# Reshaping a nanobody against ADP-ribosylation factor 3

A glycine sits at the end of a helix in this site on ADP-ribosylation factor 3, a residue with no side chain among bulky and charged neighbours. The binder is a 122-residue nanobody with three binding loops, CDR1, CDR2 and CDR3. Every structure and binding effect here is computed, not measured.

Target sequence: MGNSISKVLGKLFGSKEMKILMLGLDKAGKTTILYKLKLNKIKTSTPTVGFNVETVTYKNVKFNMWDVGGQQRLRPLWRHYFPATTALIFVIDSSARNRMEEAKEELYSIIGEKEMENVVLLVWANKQDLKDAMKPQEVSDFLELEKNLKNQPWCVIGSNALSGQGLVEGLSWISNNTNVPKK

Starting nanobody: QVQLQESGGGLVQAGGSLRLSCAASGRTFSLKAMGWFRQAPGKEREFVAAVSLRFDVTYNADSVKGRFTISRDNAKNTVSLQMNSLKPEDTAVYYCAASEWLNRRIDDYDYWGQGTQVTVSS

Predicted complex (target, then binder):
């Protein structure tokens, strides 16, 4: 399972140089996703003041991951990672309704940055195995994505990081919707 | 150049309401956000609320959530801050600010008004 997902990364992205941010509130399931993709073995941590960046490089694909929210004074440090980003993955705990407003505020702050205006957005509505999980459409409606993201591709896909549900679908969607260099 | 002009400040009793307004003029087509910051005596200027001019979303500082509502009038490049349930700790000079980027960080706001005093008496 994990090895075949890693091979899928190679097939989906090929020689494309992909720089992907995988962000979300703490406890949304980002680390579990890395473990399920078998990328934890090549993960490195870069300590910075106030937050840690987890970096994974697999062939031509680079993931940078950190928790959003918390101290507002740390957000300028995030800008070091925005240049040349091709896709944003925003991971949401679909069962944590009490944190959805916080997640929405962080999402729009990030995609409102100048260097993020051309990225594609994948939202993983994670933890679909939990009884109270919001369905992908409910997450999309709460975030108001259709009304606000008219000029960049976006998708909300339900996921379960423990089982791997939705992970290949999400990565396939990114591959199919990222800008291709000159034709 | 963008010029920002605030109005609506004043003295109000605790529990009362006040509405601030800010009009942007000049080269406004590049603006992506407008908002409000405030500075109480002896304190640093802090974020209060902002609205995206690009997205249909608003942001509020935790200390004012549920009490303050920011809104915009697209036709006039005007934003308003409706302040309800005012407390003495809301006393400050309120500054309108505008940015070519959507964010809540003071360092990223490019244009500032002169400020308007809000005083909440106990």
């Amino acid at each position: 399972m994990g090895n075949s997902i890693s091979k899928v990364l190679g097939k989906l992205f090929g020689s494309k140089e992909m720089k992907i941010l995988m962000l979300g509130l703490d406890k949304a399931g980002k680390t579990t996703i890395l473990y399920k993709l078998k990328l934890n073995k090549i993960k490195t941590s870069t300590p910075t003041v106030g937050f840690n960046v987890e970096t994974v490089t697999y062939k031509n694909v680079k993931f940078n991951m950190w928790d959003v929210g918390g101290q507002q004074r740390l957000r300028p440090l995030w800008r070091h990672y925005f240049p040349a980003t091709t896709a944003l993955i925003f991971v949401i705990d679909s069962s944590a309704r009490n944190r959805m407003e916080e997640a929405k505020e962080e999402l729009y702050s990030i995609i409102g940055e100048k260097e993020m205006e051309n990225v594609v957005l994948l939202v993983w509505a994670n933890k679909q195995d939990l009884k109270d999980a919001m369905k992908p459409q409910e997450v999309s409606d709460f975030l108001e994505l259709e009304k606000n993201l008219k000029n960049q591709p976006w998708c909300v896909i339900g996921s379960n990081a423990l089982s791997g549900q939705g992970l290949v679908e999400g990565l396939s969607w990114i591959s199919n919707n990222t800008n291709v260099p000159k034709k | 150049q963008v010029q920002l002009q605030e109005s609506g400040g004043g003295l109000v009793q605790a529990g009362g309401s006040l509405r601030l307004s800010c009009a942007a003029s000049g080269r406004t087509f590049s603006l992506k956000a407008m908002g409000w910051f405030r500075q109480a005596p002896g304190k640093e200027r802090e974020f209060v609320a902002a609205v995206s001019l690009r997205f249909d979303v608003t942001y509020n500082a935790d200390s004012v959530k549920g009490r303050f509502t920011i809104s915009r009038d697209n036709a006039k490049n005007t934003v308003s801050l409706q302040m309800n349930s005012l407390k003495p700790e809301d006393t400050a000079v309120y500054y309108c600010a505008a940015s070519e980027w959507l964010n809540r960080r003071i360092d990223d706001y490019d244009y500032w008004g002169q400020g308007t005093q809000v005083t909440v008496s106990s």

Numbering runs sequentially along each chain rather than following an antibody scheme. Each candidate is built on the running best and compared with it.

## W101R

Problem: Would W101R be predicted to mature affinity?

Solution: Yes, predicted affinity improves, and this candidate becomes the running best. The starting nanobody, with Trp101 in CDR3, has no reliable placement on the target. With Arg101 it has one, although the new side chain lies near the target's Arg79. Two neighbouring positive charges should repel, so this contact does not explain the gain.

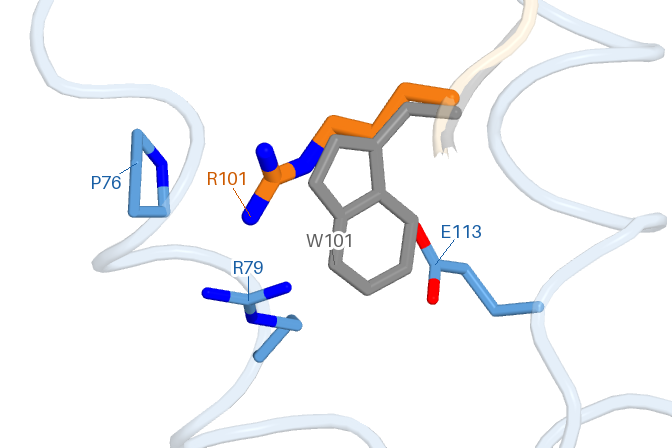
W101R, with the old side chain in gray, the new one in orange, and target residues Pro76, Arg79 and Glu113 in blue. In every panel, a dashed line is a polar contact in that particular model; the discussion ignores those that don't recur across predictions.

## D56E/N103K/R104K

Problem: For predicted binding, is D56E/N103K/R104K an upgrade or a downgrade?

Solution: A large downgrade, so the running best stands. Beforehand, Asp56 in CDR2 forms a salt bridge with target Lys147 and a backbone hydrogen bond to target Asn148. In CDR3, Arg104 pairs with target Glu105, while Asn103 has no lasting contact. The candidate cannot be placed with confidence, even though positions 56 and 104 keep their charges. No single swap can be blamed.

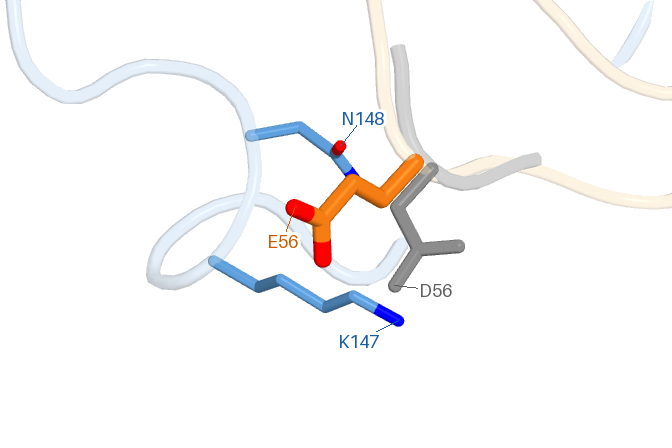
D56E beside target residues Lys147 and Asn148.

## K32Y

Problem: Choose one label for the predicted effect of K32Y: beneficial, detrimental, or neutral.

Solution: Strongly detrimental, and the candidate is dropped. Lys32 in CDR1 only grazes the target's Gly112, Glu113 and Lys114, yet with tyrosine there the complex has no dependable arrangement. The rigid ring may not fit these surroundings as a flexible lysine does.

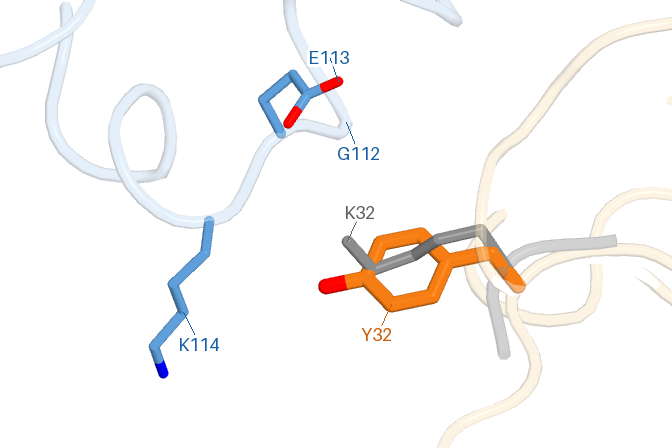
K32Y beside target residues Gly112, Glu113 and Lys114.

## F55M/R101Y/R104Y

Problem: Rate F55M/R101Y/R104Y for predicted binding: helps, hurts, or neutral?

Solution: It hurts badly, and none of the swaps is kept. Phe55 in CDR2 rests against the target's Tyr108, Ile111, Gly112 and Asn148, a patch that plausibly suits a flat ring. The candidate removes that ring, the binder's Arg101 near target Arg79, and the salt bridge from binder Arg104 to target Glu105. No convincing bound arrangement remains, and the effects cannot be separated.

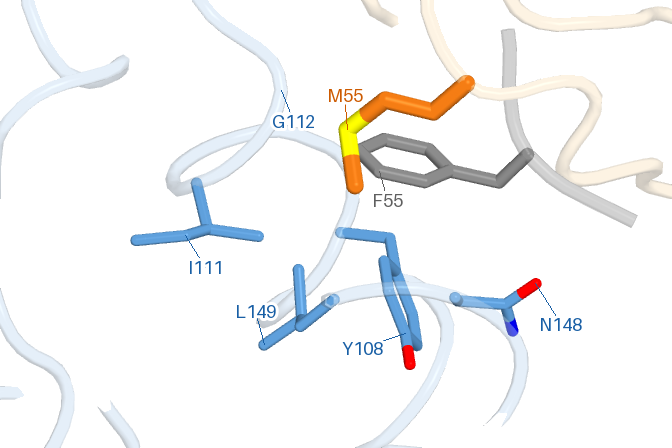
F55M among target residues Tyr108, Ile111, Gly112, Asn148 and Leu149.

## K32Y/L102A/I106G

Problem: Would K32Y/L102A/I106G be expected to mature affinity?

Solution: Yes, modelled affinity rises, and all three swaps enter the running best. Where the binder's Lys32 only brushed the surface, Tyr32 lies against target Lys114 and hydrogen-bonds to target Glu117. In CDR3, Leu102 made a backbone hydrogen bond to target Ser109. Ala102 instead nestles against the target's Ser109, Gly112 and Glu113, with a backbone bond to the last. Binder Gly106 skims target Gln72, where isoleucine had no steady partner.

Elsewhere, binder Arg54 gains contacts with the target's Ile111, Glu117 and Gln152, and binder Arg105 escapes the like charge of target Arg75. Since K32Y alone fared poorly, a smaller residue at 102 may let the tyrosine settle, though this candidate isolates no swap.

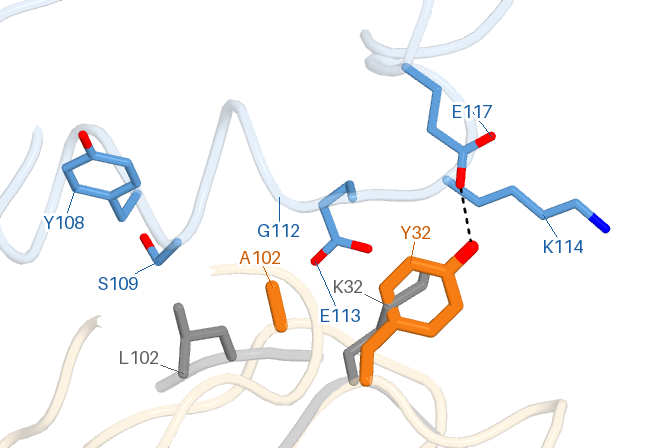
L102A and K32Y with target residues Ser109, Gly112, Glu113, Lys114 and Glu117.

## R54Y

Problem: Is R54Y a predicted upgrade or downgrade for binding?

Solution: A steep downgrade, so Arg54 stays. This CDR2 arginine hydrogen-bonds to the target's Gln152 and to the backbone of its Ile111 and Gly112, and also leans on target Glu117. With tyrosine, the nanobody finds no clear position. Helix ends like this one often expose carbonyl oxygens, which arginine's several donors probably serve better than a lone hydroxyl.

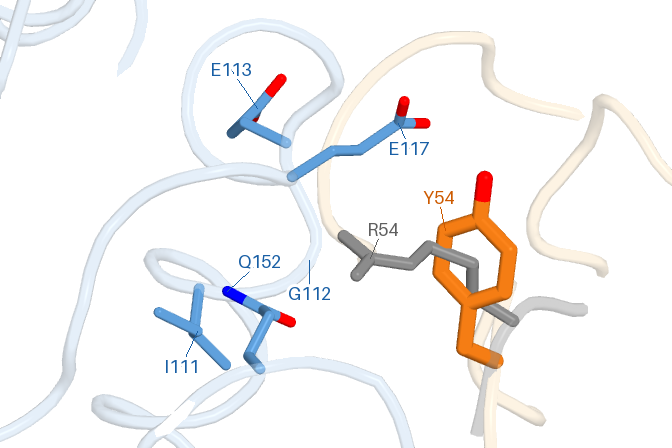
R54Y with target residues Ile111, Gly112, Glu117 and Gln152.

## A102V

Problem: Is the computed effect of A102V beneficial, detrimental, or neutral?

Solution: Detrimental, and the running best keeps Ala102. Valine still sits against the target's Ser109 and Gly112, but loses both the packing and the backbone hydrogen bond with target Glu113. Its branched side chain may hold the loop too far from the surface.

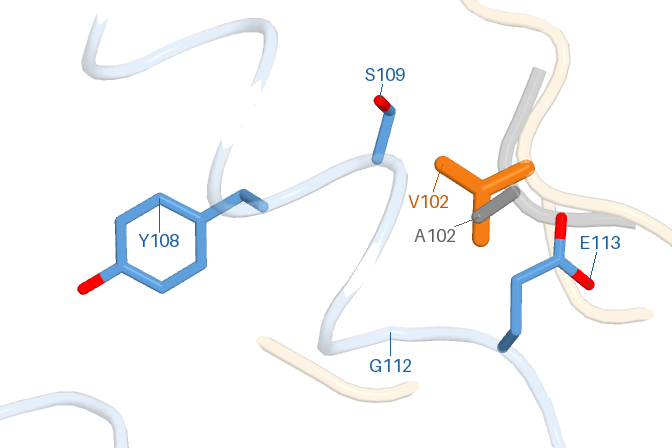
A102V with target residues Tyr108, Ser109, Gly112 and Glu113.

## F29S

Problem: Does F29S help predicted binding, hurt it, or prove neutral?

Solution: It is neutral and is not carried forward. Neither phenylalanine nor serine at this CDR1 position makes a lasting contact with the target, which likely explains why so large a change in size matters so little.

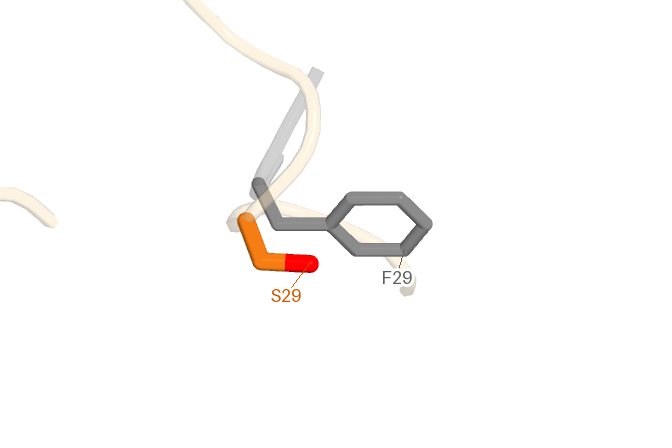
F29S, with no target residue near enough to be drawn.

## R101K

Problem: Would R101K count as affinity-maturing in the predictions?

Solution: No, it sharply erodes predicted affinity, and Arg101 stays. In the running best, this binder arginine lies against target Arg79 and forms salt bridges with the target's Glu113 and Glu115, which may offset the repulsion. Lysine preserves the charge but yields no trustworthy placement. Arginine's broad, flat tip seems to matter for spanning the glutamates.

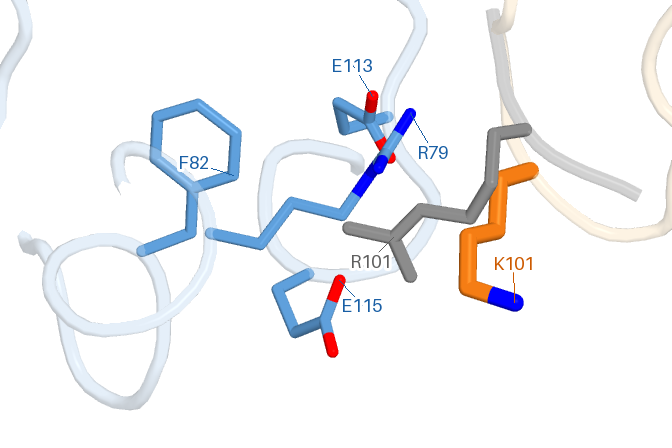
R101K with target residues Arg79, Phe82, Glu113 and Glu115.

## D56N

Problem: For modelled binding, is D56N an upgrade or a downgrade?

Solution: Neither; it is a sideways move, and the binder keeps Asp56. Asparagine gives up the salt bridge to target Lys147 and the backbone bond to target Asn148, leaving no steady contact. Binder Arg54 also loses its bond to the backbone of target Gly112. The contacts do not explain why this costs so little, but the salt bridge appears dispensable here.

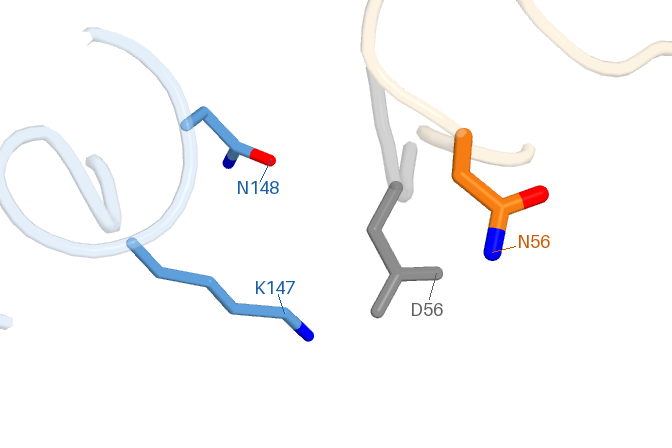
D56N beside target residues Lys147 and Asn148.

## N103L

Problem: Which label fits the predicted effect of N103L: beneficial, detrimental, or neutral?

Solution: Strongly beneficial, making this the running best. In CDR3, Asn103 only brushed target Arg79, and Leu103 touches the target's Tyr108 and Ser109 just as lightly. Elsewhere, binder Tyr32 gains packing against target Glu117, and binder Tyr59 gains a hydrogen bond to the backbone of target Glu105.

There are losses too: binder Arg54 leaves target Glu117, while binder Arg104 stops resting on target Glu105 and trades one like-charged target neighbour, Arg75, for another, Arg79. Leucine may help by reseating the loops, as its own contacts hardly account for so large a gain.

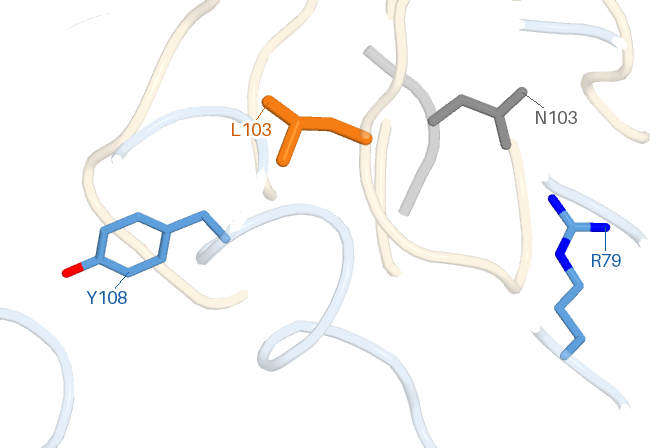
N103L with target residues Arg79 and Tyr108.

## D56S

Problem: Rate D56S for expected binding: helps, hurts, or neutral?

Solution: It hurts greatly and is discarded. Serine hydrogen-bonds to target Asn148 but loses aspartate's packing and salt bridge with target Lys147. Binder Tyr32 also loses its hold on the target's Lys114 and Glu117, although binder Arg54 and Val57 gain some packing. Since asparagine was tolerated in the previous running best, the cause may be altered shape and a wider shift of the interface rather than charge alone.

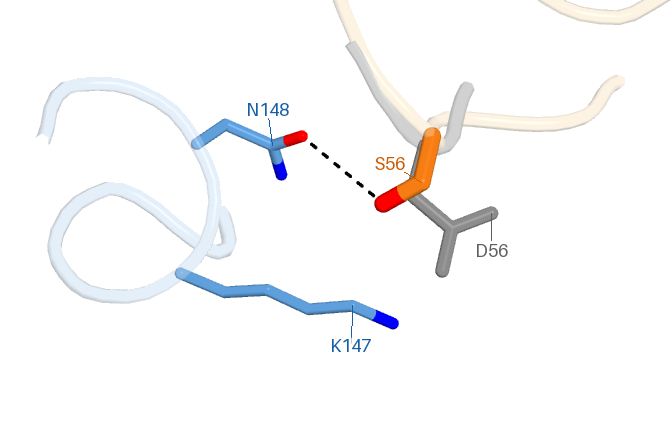
D56S beside target residues Lys147 and Asn148.

## Y32R

Problem: Would Y32R be predicted to mature affinity?

Solution: No, predicted affinity stays about flat, and the binder retains Tyr32. Arginine likewise lies against target Lys114, replaces the hydrogen bond to target Glu117 with a salt bridge, and bonds to the backbone of target Gly112. The binder's Tyr59 and Leu103 also gain hydrogen bonds to target Ser109. Added polar contacts need not pay, perhaps because the groups involved must first shed water.

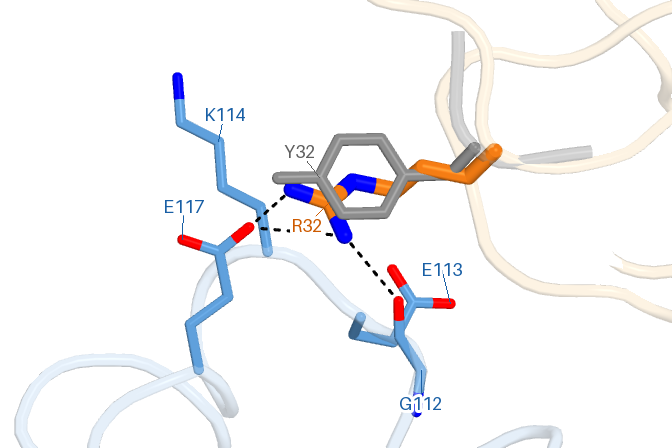
Y32R with target residues Gly112, Glu113, Lys114 and Glu117.

## A102L

Problem: Is A102L an upgrade or a downgrade for computed binding?

Solution: A large downgrade, so the binder keeps Ala102. Alanine fits closely against the target's Ser109, Gly112 and Glu113, whereas restoring leucine leaves no credible placement. Together with the valine result, this suggests little spare room. Leucine did allow a placement alongside the binder's Lys32, but both candidates pairing it with Tyr32 lack one, so the positions may be coupled.

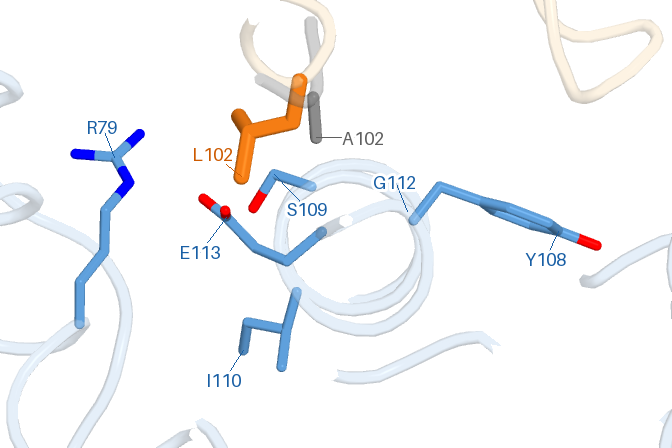
A102L with target residues Tyr108, Ser109, Gly112 and Glu113.

## D56F

Problem: Choose a label for the modelled effect of D56F: beneficial, detrimental, or neutral.

Solution: Severely detrimental, and the running best is unchanged. Phenylalanine keeps the backbone bond to target Asn148 but loses contact with target Lys147. As with serine, binder Tyr32 parts from the target's Lys114 and Glu117, and binder Arg104 approaches the like-charged target Arg75. With both a smaller and a larger residue faring poorly, position 56 seems to prefer the shape shared by aspartate and asparagine.

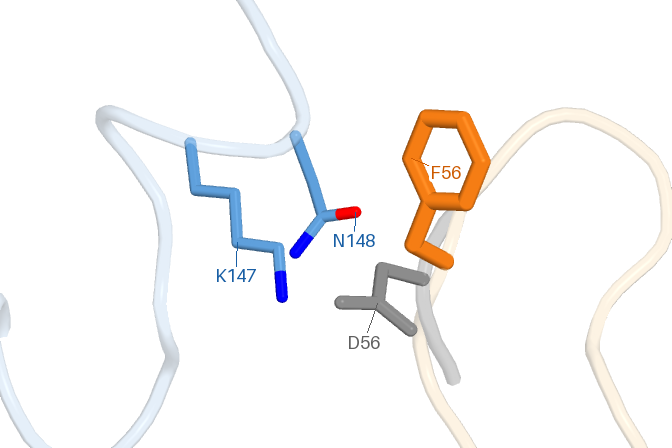
D56F beside target residues Lys147 and Asn148.

## K32Y/W101R/L102A/N103L/I106G

The overall best carries these five swaps. It has a confidently modelled interface and is predicted to bind far better than the starting nanobody.

Final sequence: QVQLQESGGGLVQAGGSLRLSCAASGRTFSLYAMGWFRQAPGKEREFVAAVSLRFDVTYNADSVKGRFTISRDNAKNTVSLQMNSLKPEDTAVYYCAASERALRRGDDYDYWGQGTQVTVSS

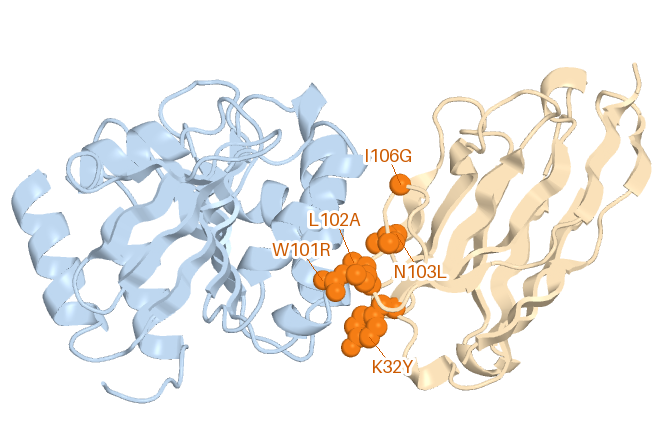
The whole final complex, with the target in pale blue, the binder in pale orange, and side chains that differ from the start as orange spheres.

## What this target wants from a binder

The predictions favor a binder that closes around the helix end at target Gly112. They favor arginine at binder position 54, bonding to the backbone there, and at 101, bridging the target's Glu113 and Glu115. Binder position 102 does best with a small alanine, and 103 prefers leucine to asparagine despite little direct contact. In that setting, either tyrosine or arginine at 32 can engage the target's Lys114 and Glu117.

In CDR2, aspartate at 56 suits target Lys147, with asparagine comparable in the one setting tried. Binder Phe55 covers the patch around the target's Tyr108 and Ile111, while binder Arg105 and Asp108 pair with target Glu105 and Arg79 respectively, though none of these three is tested alone.

The predictions argue against bulk at binder position 102, tyrosine at 54, serine or phenylalanine at 56, and treating lysine as a substitute for arginine at 101.